Q: The target is a bacterial DUF6471 domain-containing protein: MNMKAREQIKSLLAAKNIKMKELCLLLSEKMGKNYSSNNLSNKLIRGSITYNEVLLIADILGYKITFIDTEDFKKRGGGEKPPRHS
The starting binder is a nanobody, numbered sequentially rather than by an antibody scheme: EVQLLESGGGEVQPGGSLRLSCAASGFSFPSGRMSWYRQAPGKQREWVSHIDEYGNPGYAESVKGRFTISRDNAKNTLYLQMSSLRAEDTAVYYCARRIYPSQGFDFVWGQGTLVTVKP

Backbone model:
Amino acid sequence: MNMKAREQIKSLLAAKNIKMKELCLLLSEKMGKNYSSNNLSNKLIRGSITYNEVLLIADILGYKITFIDTEDFKKRGGGEKPPRHS
Amino acid sequence: EVQLLESGGGEVQPGGSLRLSCAASGFSFPSGRMSWYRQAPGKQREWVSHIDEYGNPGYAESVKGRFTISRDNAKNTLYLQMSSLRAEDTAVYYCARRIYPSQGFDFVWGQGTLVTVKP
Repeated sequence: MNMKAREQIKSLLAAKNIKMKELCLLLSEKMGKNYSSNNLSNKLIRGSITYNEVLLIADILGYKITFIDTEDFKKRGGGEKPPRHS
Repeated sequence: EVQLLESGGGEVQPGGSLRLSCAASGFSFPSGRMSWYRQAPGKQREWVSHIDEYGNPGYAESVKGRFTISRDNAKNTLYLQMSSLRAEDTAVYYCARRIYPSQGFDFVWGQGTLVTVKP
């Protein structure tokens, strides 16, 4: 499955029952300056959200972002989903 | 029952000062971060300030140097001392606490207190 940041972030918000406006209130606090829901929505639509913004969103929503080596995934017999490393 | 009750709003001249209070009940006030937000008519609610359980404050750039947040854990009360008020500070001010149900989080909001800065 190949998800863009917009679809992934919207899915995570739905899973946590958190609204975009609520996320932006917490982003504003973490960034020390106000960040509107319109600004976030526009970045998601245009594909211009930064990796650092995604890290802050993950932290707010209670997620960790990890990278899974595709060679390690092949050696474990994967094909549909990457295995967890930890 | 979790409750937050803001007070201290009113009308003030530019350059004036006001002190807002927020009385809290129904949760462990000392164990968490408390925040102030505000909402001007027709605008989205915006973050103003927070103070963590250790007394470390944070401020939005637009209010830094003019507003001072504090807390009194013995009285379960959050304060916002506002100085050098400007027309753009006119808004309803909300006290807020983030809580963590079993999944996600939620905001507890007070009813708000209106601050009007008039020329």

A: All structures and effects here are computational predictions, judged at the binding interface, and none is a measurement.

Q: What does the first trial, with binder mutations Arg33→Phe, His50→Phe, Arg98→Asn and Gly104→Ala, do to binding?

A: It is predicted to weaken binding. The mutations span all three CDR loops, but neither design is placed reliably on the target, so the comparison is uncertain and no contacts explain it. The starting design remains the template, the best so far, on which the next trial is built.

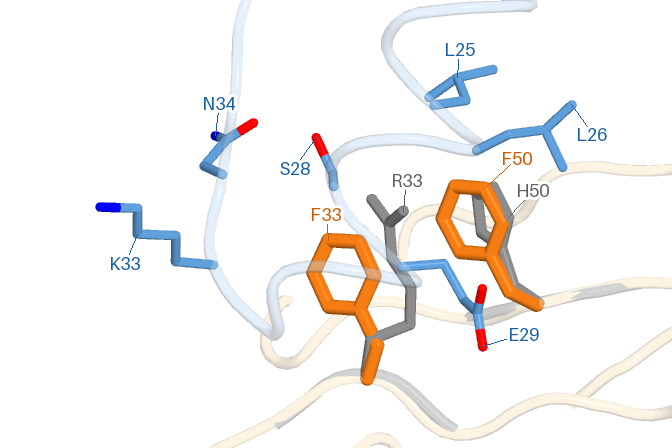
Binder Arg33→Phe and His50→Phe near target Leu25, Glu29 and Lys33, with old side chains gray, new ones orange and target residues blue. Throughout, dashed lines are the polar contacts of just the one model drawn; only those that persist from model to model count as bonds in the text.

Q: Is binding preserved, improved or reduced following Gly104→Ile?

A: Improved, in the prediction. The binder now settles into a defined position, with Ile104 in CDR3 lying against target Lys16, Ile18, Ile60 and Leu61. Glycine has no side chain to offer this largely hydrophobic patch, so isoleucine plausibly supplies a foothold, and it may also stiffen the loop. This becomes the template.

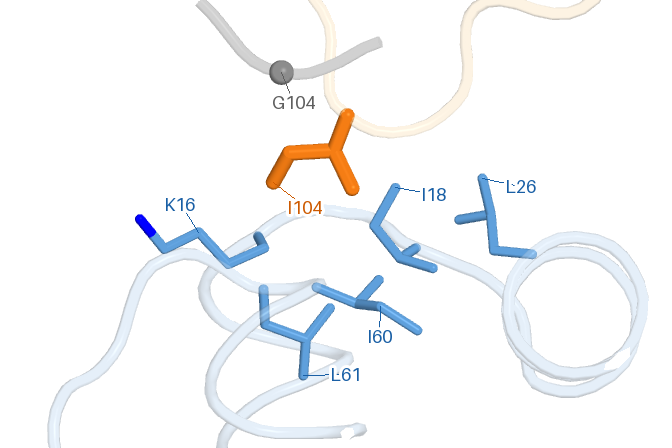
Binder Gly104→Ile with target Lys16, Ile18, Ile60 and Leu61.

Q: Would you classify binding after Asp106→His as increased, decreased or unchanged?

A: Decreased, as modelled. Binder Asp106 in CDR3 has no consistent contact with the target, yet with histidine there the binder's placement becomes uncertain. The contacts don't explain why, and the template keeps aspartate.

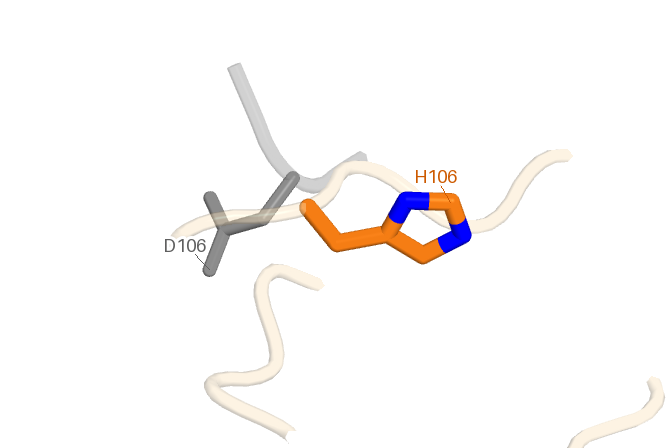
Binder Asp106→His overlaid on the template's pose, with no target residue close enough to show.

Q: Do Arg98→Leu and Phe105→Tyr make the binder stickier?

A: Yes, it is predicted to be stickier, and both CDR3 mutations enter the template. Binder Arg98 rests on target Leu26 and forms a salt bridge with target Glu29, whereas leucine only grazes them. Meanwhile, binder Ser35 and Tyr37 gain hydrogen bonds to that glutamate, which may make up for the lost charge pair.

Binder Phe105 lies on target Glu22, Leu25 and Leu26. The tyrosine instead sits against target Lys30 and Ile60 and hydrogen-bonds to the lysine, while binder Ile104 loses touch with Ile60. A ring with a polar tip seems suited to that mixed surface, though neither mutation can be credited alone.

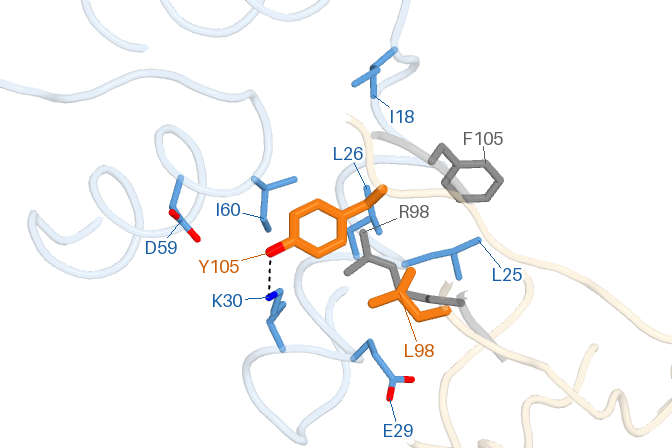
Binder Arg98→Leu and Phe105→Tyr with target Leu26, Glu29, Lys30 and Ile60.

Q: How would you rate Ile104→Gln as a modification?

A: Harmful to predicted binding, most likely. In this template binder Ile104 has no lasting contact, whereas glutamine reaches target Lys16 and Asn17 and the binder shifts. Binder Tyr105 gains contacts with target Lys16 and Ile18, but the framework pays: binder Tyr37 loses its hydrogen bond to the target's Leu25 backbone, and binder Gln44 and Trp47 leave target Lys21 and Lys33. Those losses may outweigh the gains. The template is unchanged.

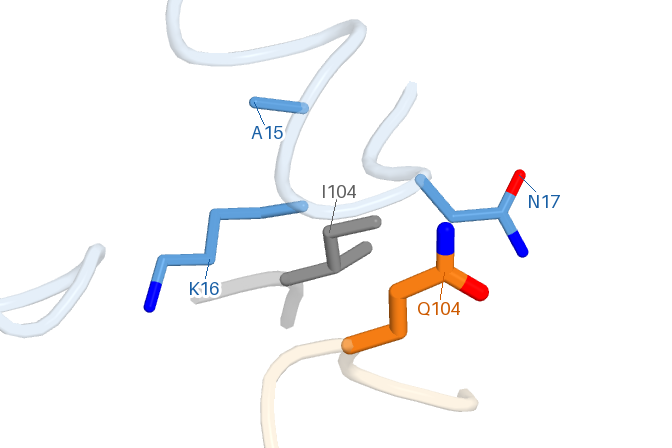
Binder Ile104→Gln with target Ala15, Lys16 and Asn17.

Q: What do Arg33→Phe, Leu98→Phe, Pro101→Glu and Phe107→Thr do to binding?

A: They greatly weaken predicted binding and are dropped. No dependable complex emerges. In the template, binder Arg33 in CDR1 forms a salt bridge with target Glu29, and binder Phe107 in CDR3 covers target Leu25, Leu26 and Glu29, while the other two positions make little or no contact. Losing both the charge and the hydrophobic cover is a plausible cause.

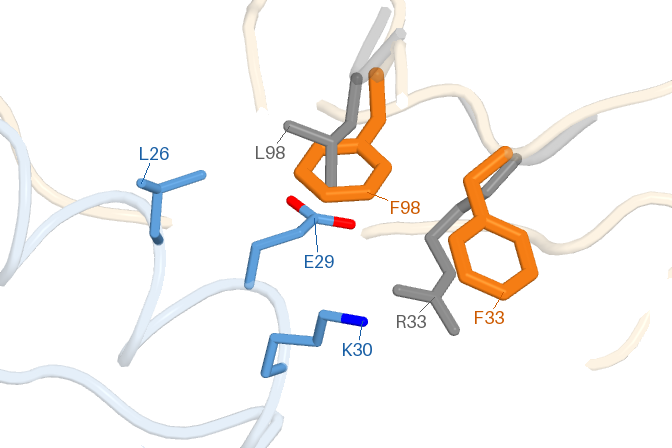
Binder Arg33→Phe and Leu98→Phe overlaid on the template's pose, with target Leu26, Glu29 and Lys30.

Q: Is binding preserved, improved or reduced following Leu98→Arg, Pro101→Glu, Gln103→Gly and Phe107→Thr?

A: Sharply reduced in the prediction, with no settled placement, so the template stands. Binder Pro101 and Gln103 have no regular contacts to lose, and arginine at 98 is compatible with a defined complex in an earlier template. That casts suspicion on threonine at 107, probably too small and polar to cover the target's leucines, but the trial doesn't isolate it.

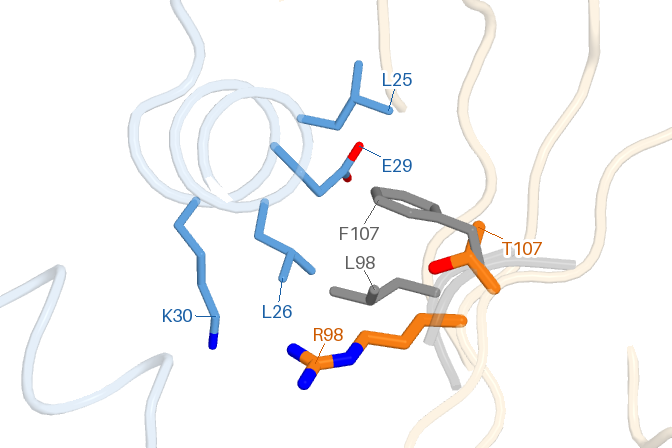
Binder Leu98→Arg and Phe107→Thr overlaid on the template's pose, with target Leu25, Leu26 and Glu29.

Q: How would you classify binding after His50→Tyr, Leu98→Tyr, Tyr105→His and Phe107→Lys?

A: Greatly decreased, as computed, and the binder shifts. Binder His50 in CDR2 hydrogen-bonds to target Glu29, whereas tyrosine only leans on it. Binder Tyr98 meets target Leu26, and position 105 leaves target Lys30 and Ile60 for Ile18 and the Lys16 backbone. Binder Lys107 forms a salt bridge with target Glu29 but gives up the phenylalanine's contact with both leucines. The new charge pair apparently cannot offset the combined losses, and none of this is kept.

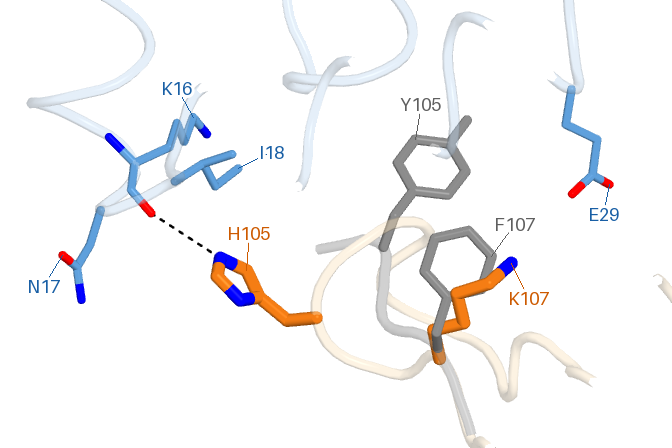
Binder Tyr105→His and Phe107→Lys with target Lys16, Ile18 and Glu29.

Q: Do Pro57→Thr, Pro101→Glu, Ser102→Gly and Phe107→Thr make the binder stickier?

A: No, it is predicted to be far less sticky, and its position becomes unclear. Of the four binder residues replaced, only Phe107 consistently touches the target, again suggesting that its hydrophobic contact matters. Removing two prolines and adding a glycine could also loosen the loops. The template stays.

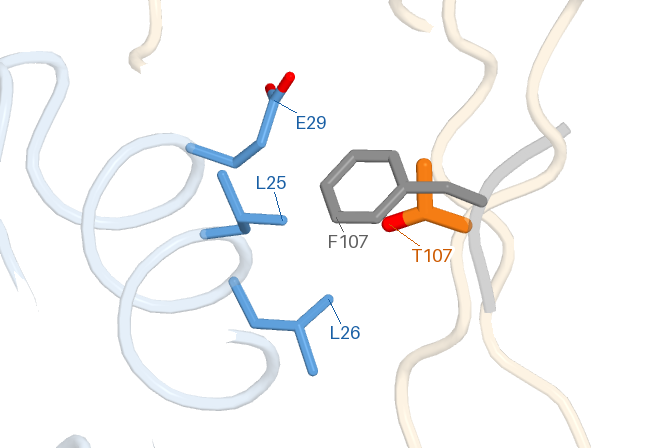
Binder Phe107→Thr with target Leu25, Leu26 and Glu29.

Q: How would you rate Asp106→His on the current template?

A: Most likely harmful, according to the prediction, so it is not adopted. The aspartate has no stable partner on the target, and the histidine just brushes target Asn17. The binder shifts, with its Tyr100, Ile104 and Tyr105 gaining contacts at target Lys16 and Asn17 while its framework Tyr37, Gln44 and Trp47 each lose one. As with Ile104→Gln, this looks like a poor exchange.

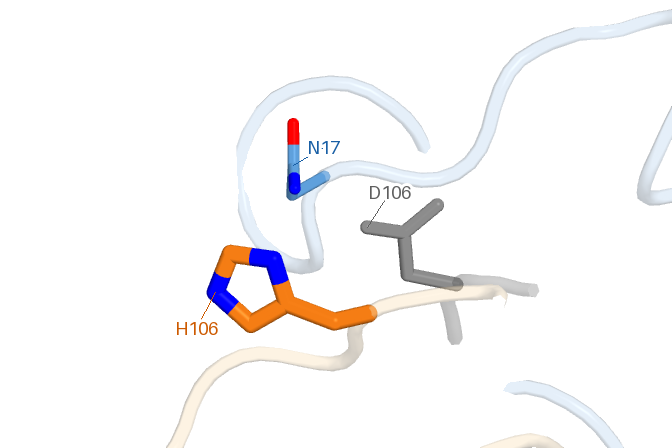
Binder Asp106→His with target Asn17.

Q: What do Arg33→Gln, Tyr54→Ser, Ser102→Gly and Phe107→Thr do to binding?

A: They are expected to weaken it severely, and no reliable arrangement remains. Binder Tyr54 and Ser102 have no persistent contacts. Neutral glutamine at 33, however, cannot keep the salt bridge to target Glu29, and threonine at 107 removes the ring covering target Leu25 and Leu26. Either loss could contribute, and the template is retained.

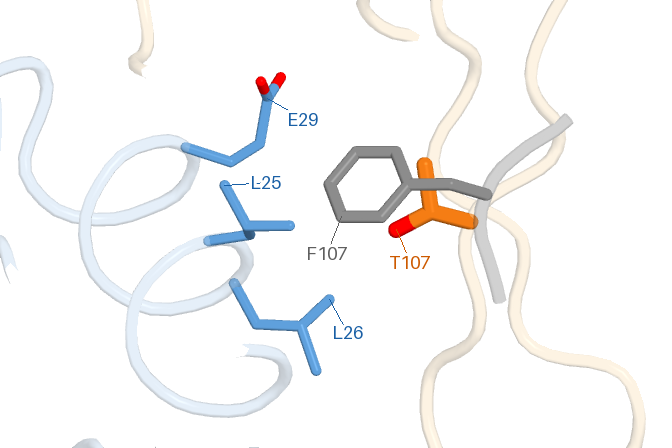
Binder Phe107→Thr beside target Leu25, Leu26 and Glu29.

Q: Is binding preserved, improved or reduced following Arg33→Ala and Ser35→His?

A: Much reduced, as modelled, with the binder no longer clearly placed. Both original CDR1 residues engage target Glu29, the arginine by a salt bridge and the serine by a hydrogen bond. Alanine's side chain can do neither, and histidine may crowd the space that serine fits. The pair is discarded, and the result suggests that the glutamate's polar partners matter.

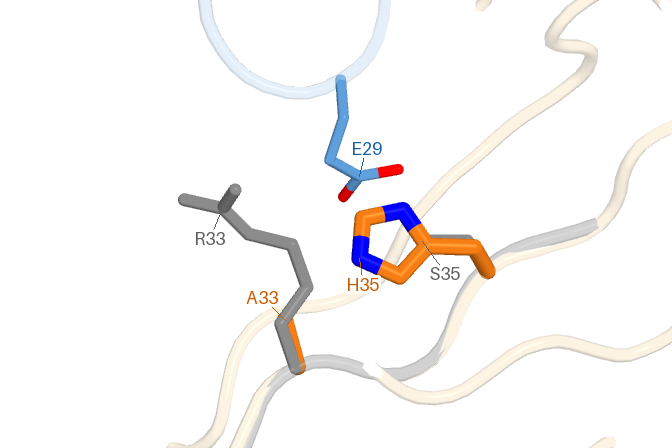
Binder Arg33→Ala and Ser35→His overlaid on the template's pose, with target Glu29.

Q: Would you classify binding after Phe107→Leu as increased, decreased or unchanged?

A: Increased, in the prediction, and leucine joins the template. It keeps the phenylalanine's contacts with target Leu25 and Leu26 while releasing Glu29. Binder Leu98 now rests on that glutamate, binder His50 hydrogen-bonds to its backbone, and binder Tyr105 gains a backbone-to-backbone hydrogen bond with target Ile60. A smaller side chain that is still hydrophobic may let its neighbours seat more closely.

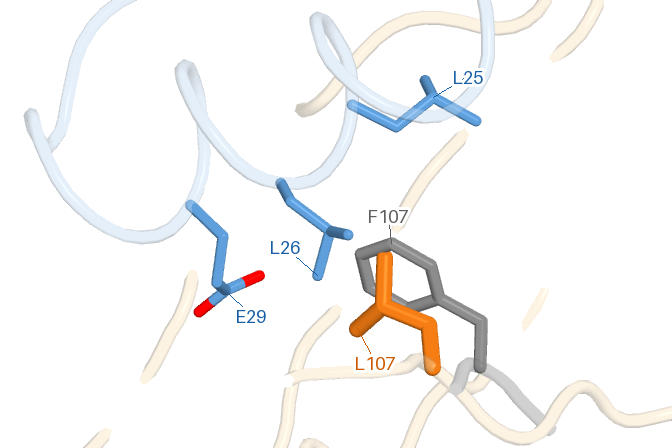
Binder Phe107→Leu with target Leu25, Leu26 and Glu29.

Q: Does Arg33→His make the binder stickier?

A: No, it is computed to be less sticky. Binder Arg33 lies against target Glu29, forms a salt bridge with it and hydrogen-bonds to its backbone. Histidine still touches and hydrogen-bonds to the glutamate, but the salt bridge is gone. Its shorter reach and mostly neutral state probably suit this spot less well, and arginine stays.

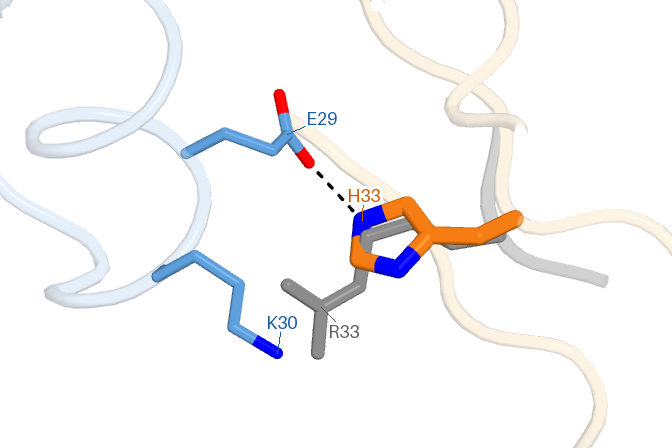
Binder Arg33→His with target Glu29 and Lys30.

Q: How would you rate Ser35→Asn?

A: Most likely neutral for predicted binding. Asparagine keeps the serine's hydrogen bond to target Glu29 and also presses against it, as binder Leu107 now does, and binder Glu46 gains a hydrogen bond to target Asn34. However, binder Arg33 and Tyr37 each lose a hydrogen bond to the glutamate. The changes seem to cancel, and the template keeps serine.

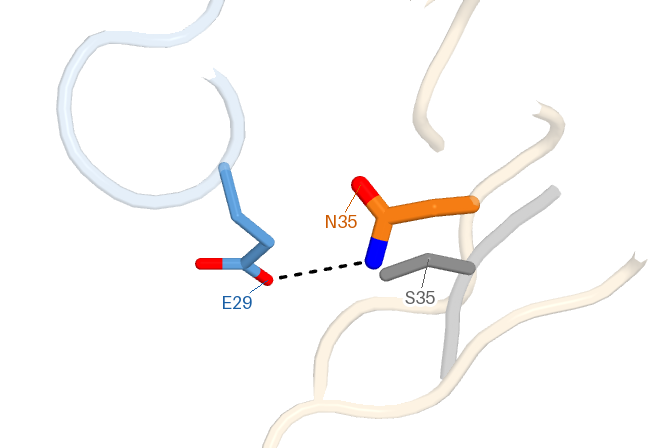
Binder Ser35→Asn with target Glu29.

Q: What does Tyr105→Asn do to binding?

A: It weakens modelled binding. Asparagine preserves the hydrogen bond to target Lys30, but loses the tyrosine's packing against target Lys30, Asp59 and Ile60 and its backbone bond to Ile60. Binder Trp47 and His50 also lose contacts with target Glu29. The hydrogen bond alone appears insufficient without the ring's broad surface, and tyrosine remains.

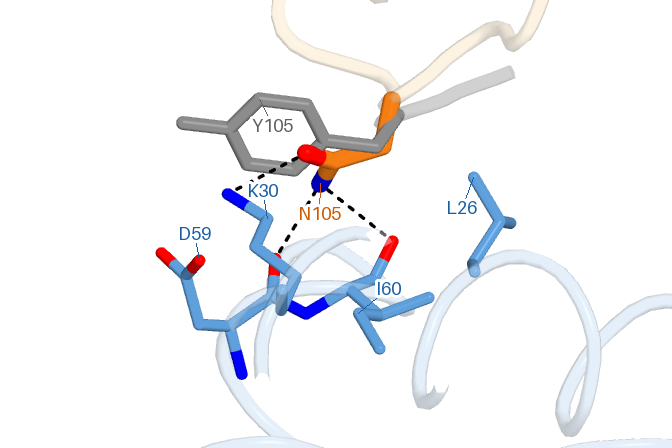
Binder Tyr105→Asn with target Lys30, Asp59 and Ile60.

Q: Is binding preserved, improved or reduced following Ser28→Thr, Tyr100→Lys, Ile104→Gln and Asp106→His in the binder?

A: Improved, by prediction, and all four enter the template. Binder positions 28 and 100 have no sustained contact before or after. Gln104 lies against target Lys16 and Leu61, as the isoleucine does by this stage, and His106 skims target Leu26 like the aspartate. Binder Leu107 gains contact with target Glu29, while binder Arg33 loses its packing and salt bridge there.

These contacts don't explain the gain. Ile104→Gln and Asp106→His each fare worse alone on earlier templates, so their effects may depend on the surrounding sequence, or the other mutations may outweigh them.

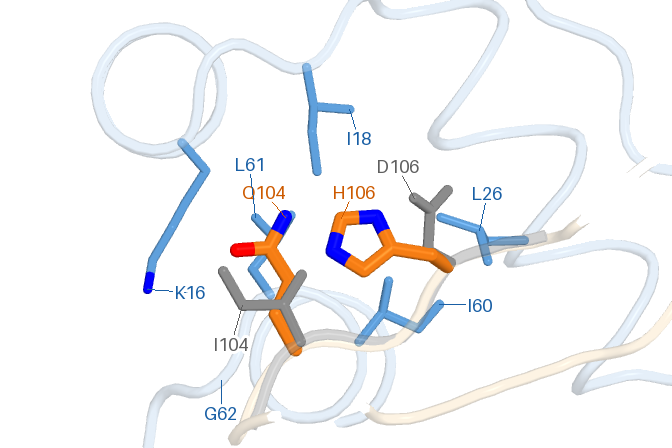
Binder Ile104→Gln and Asp106→His with target Lys16, Leu26 and Leu61.

Q: How would you classify binding after Leu98→Pro, Gln104→Asp, Tyr105→Pro and Leu107→Phe?

A: Greatly decreased, in the prediction, so none is kept. Binder Pro98 only grazes the target's Glu29, where leucine makes firm contact, and binder Asp104 loses target Lys16 and Leu61. Binder Pro105 gives up all the tyrosine's contacts for a faint one with target Ile18, while Phe107 still covers the two target leucines. Two prolines may distort CDR3, and proline lacks a backbone hydrogen to donate. The binder shifts, and although its Arg33 regains the salt bridge, that brings no rescue.

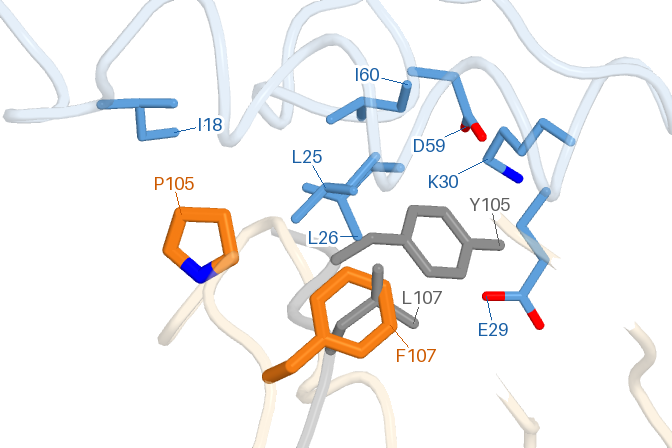
Binder Tyr105→Pro and Leu107→Phe with target Ile18, Leu25, Leu26, Lys30 and Ile60.

Q: Which design is best overall?

A: The one carrying Ser28→Thr, Arg98→Leu, Tyr100→Lys, Gly104→Gln, Phe105→Tyr, Asp106→His and Phe107→Leu. It is predicted to bind far better than the start, with moderate confidence in its interface: EVQLLESGGGEVQPGGSLRLSCAASGFTFPSGRMSWYRQAPGKQREWVSHIDEYGNPGYAESVKGRFTISRDNAKNTLYLQMSSLRAEDTAVYYCARLIKPSQQYHLVWGQGTLVTVKP

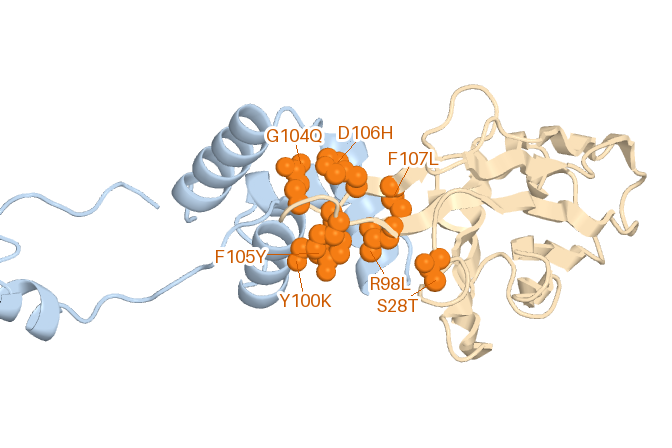
The whole final complex, with the target pale blue, the binder pale orange and side chains that differ from the start as orange spheres.

Q: What does this target want from a binder?

A: The predictions favor hydrophobic cover for target Leu25 and Leu26, with polar partners for Glu29 on the same helix. At binder position 107, leucine does better than phenylalanine. Binder Arg33, Ser35 and Tyr37 hydrogen-bond to the glutamate, with Leu98 alongside; asparagine is tolerated at 35, and a salt bridge seems optional. Position 105 favors tyrosine, which both packs and hydrogen-bonds at target Lys30 and Ile60. At 104, isoleucine or glutamine can reach target Lys16 and Leu61, depending on context.

The binder's framework also carries much of the interface: Tyr37, Arg45 and Trp109 meet target Leu25, Gln44 meets target Lys21 and Ser37, and Trp47 meets the target loop from Gly32 to Asn34.

The predictions disfavor histidine at binder position 33, asparagine at 105, and shifts toward target Lys16 and Asn17 that sacrifice framework contacts. Threonine or lysine at 107 and prolines at 98 and 105 also look risky, though they appear only alongside other mutations.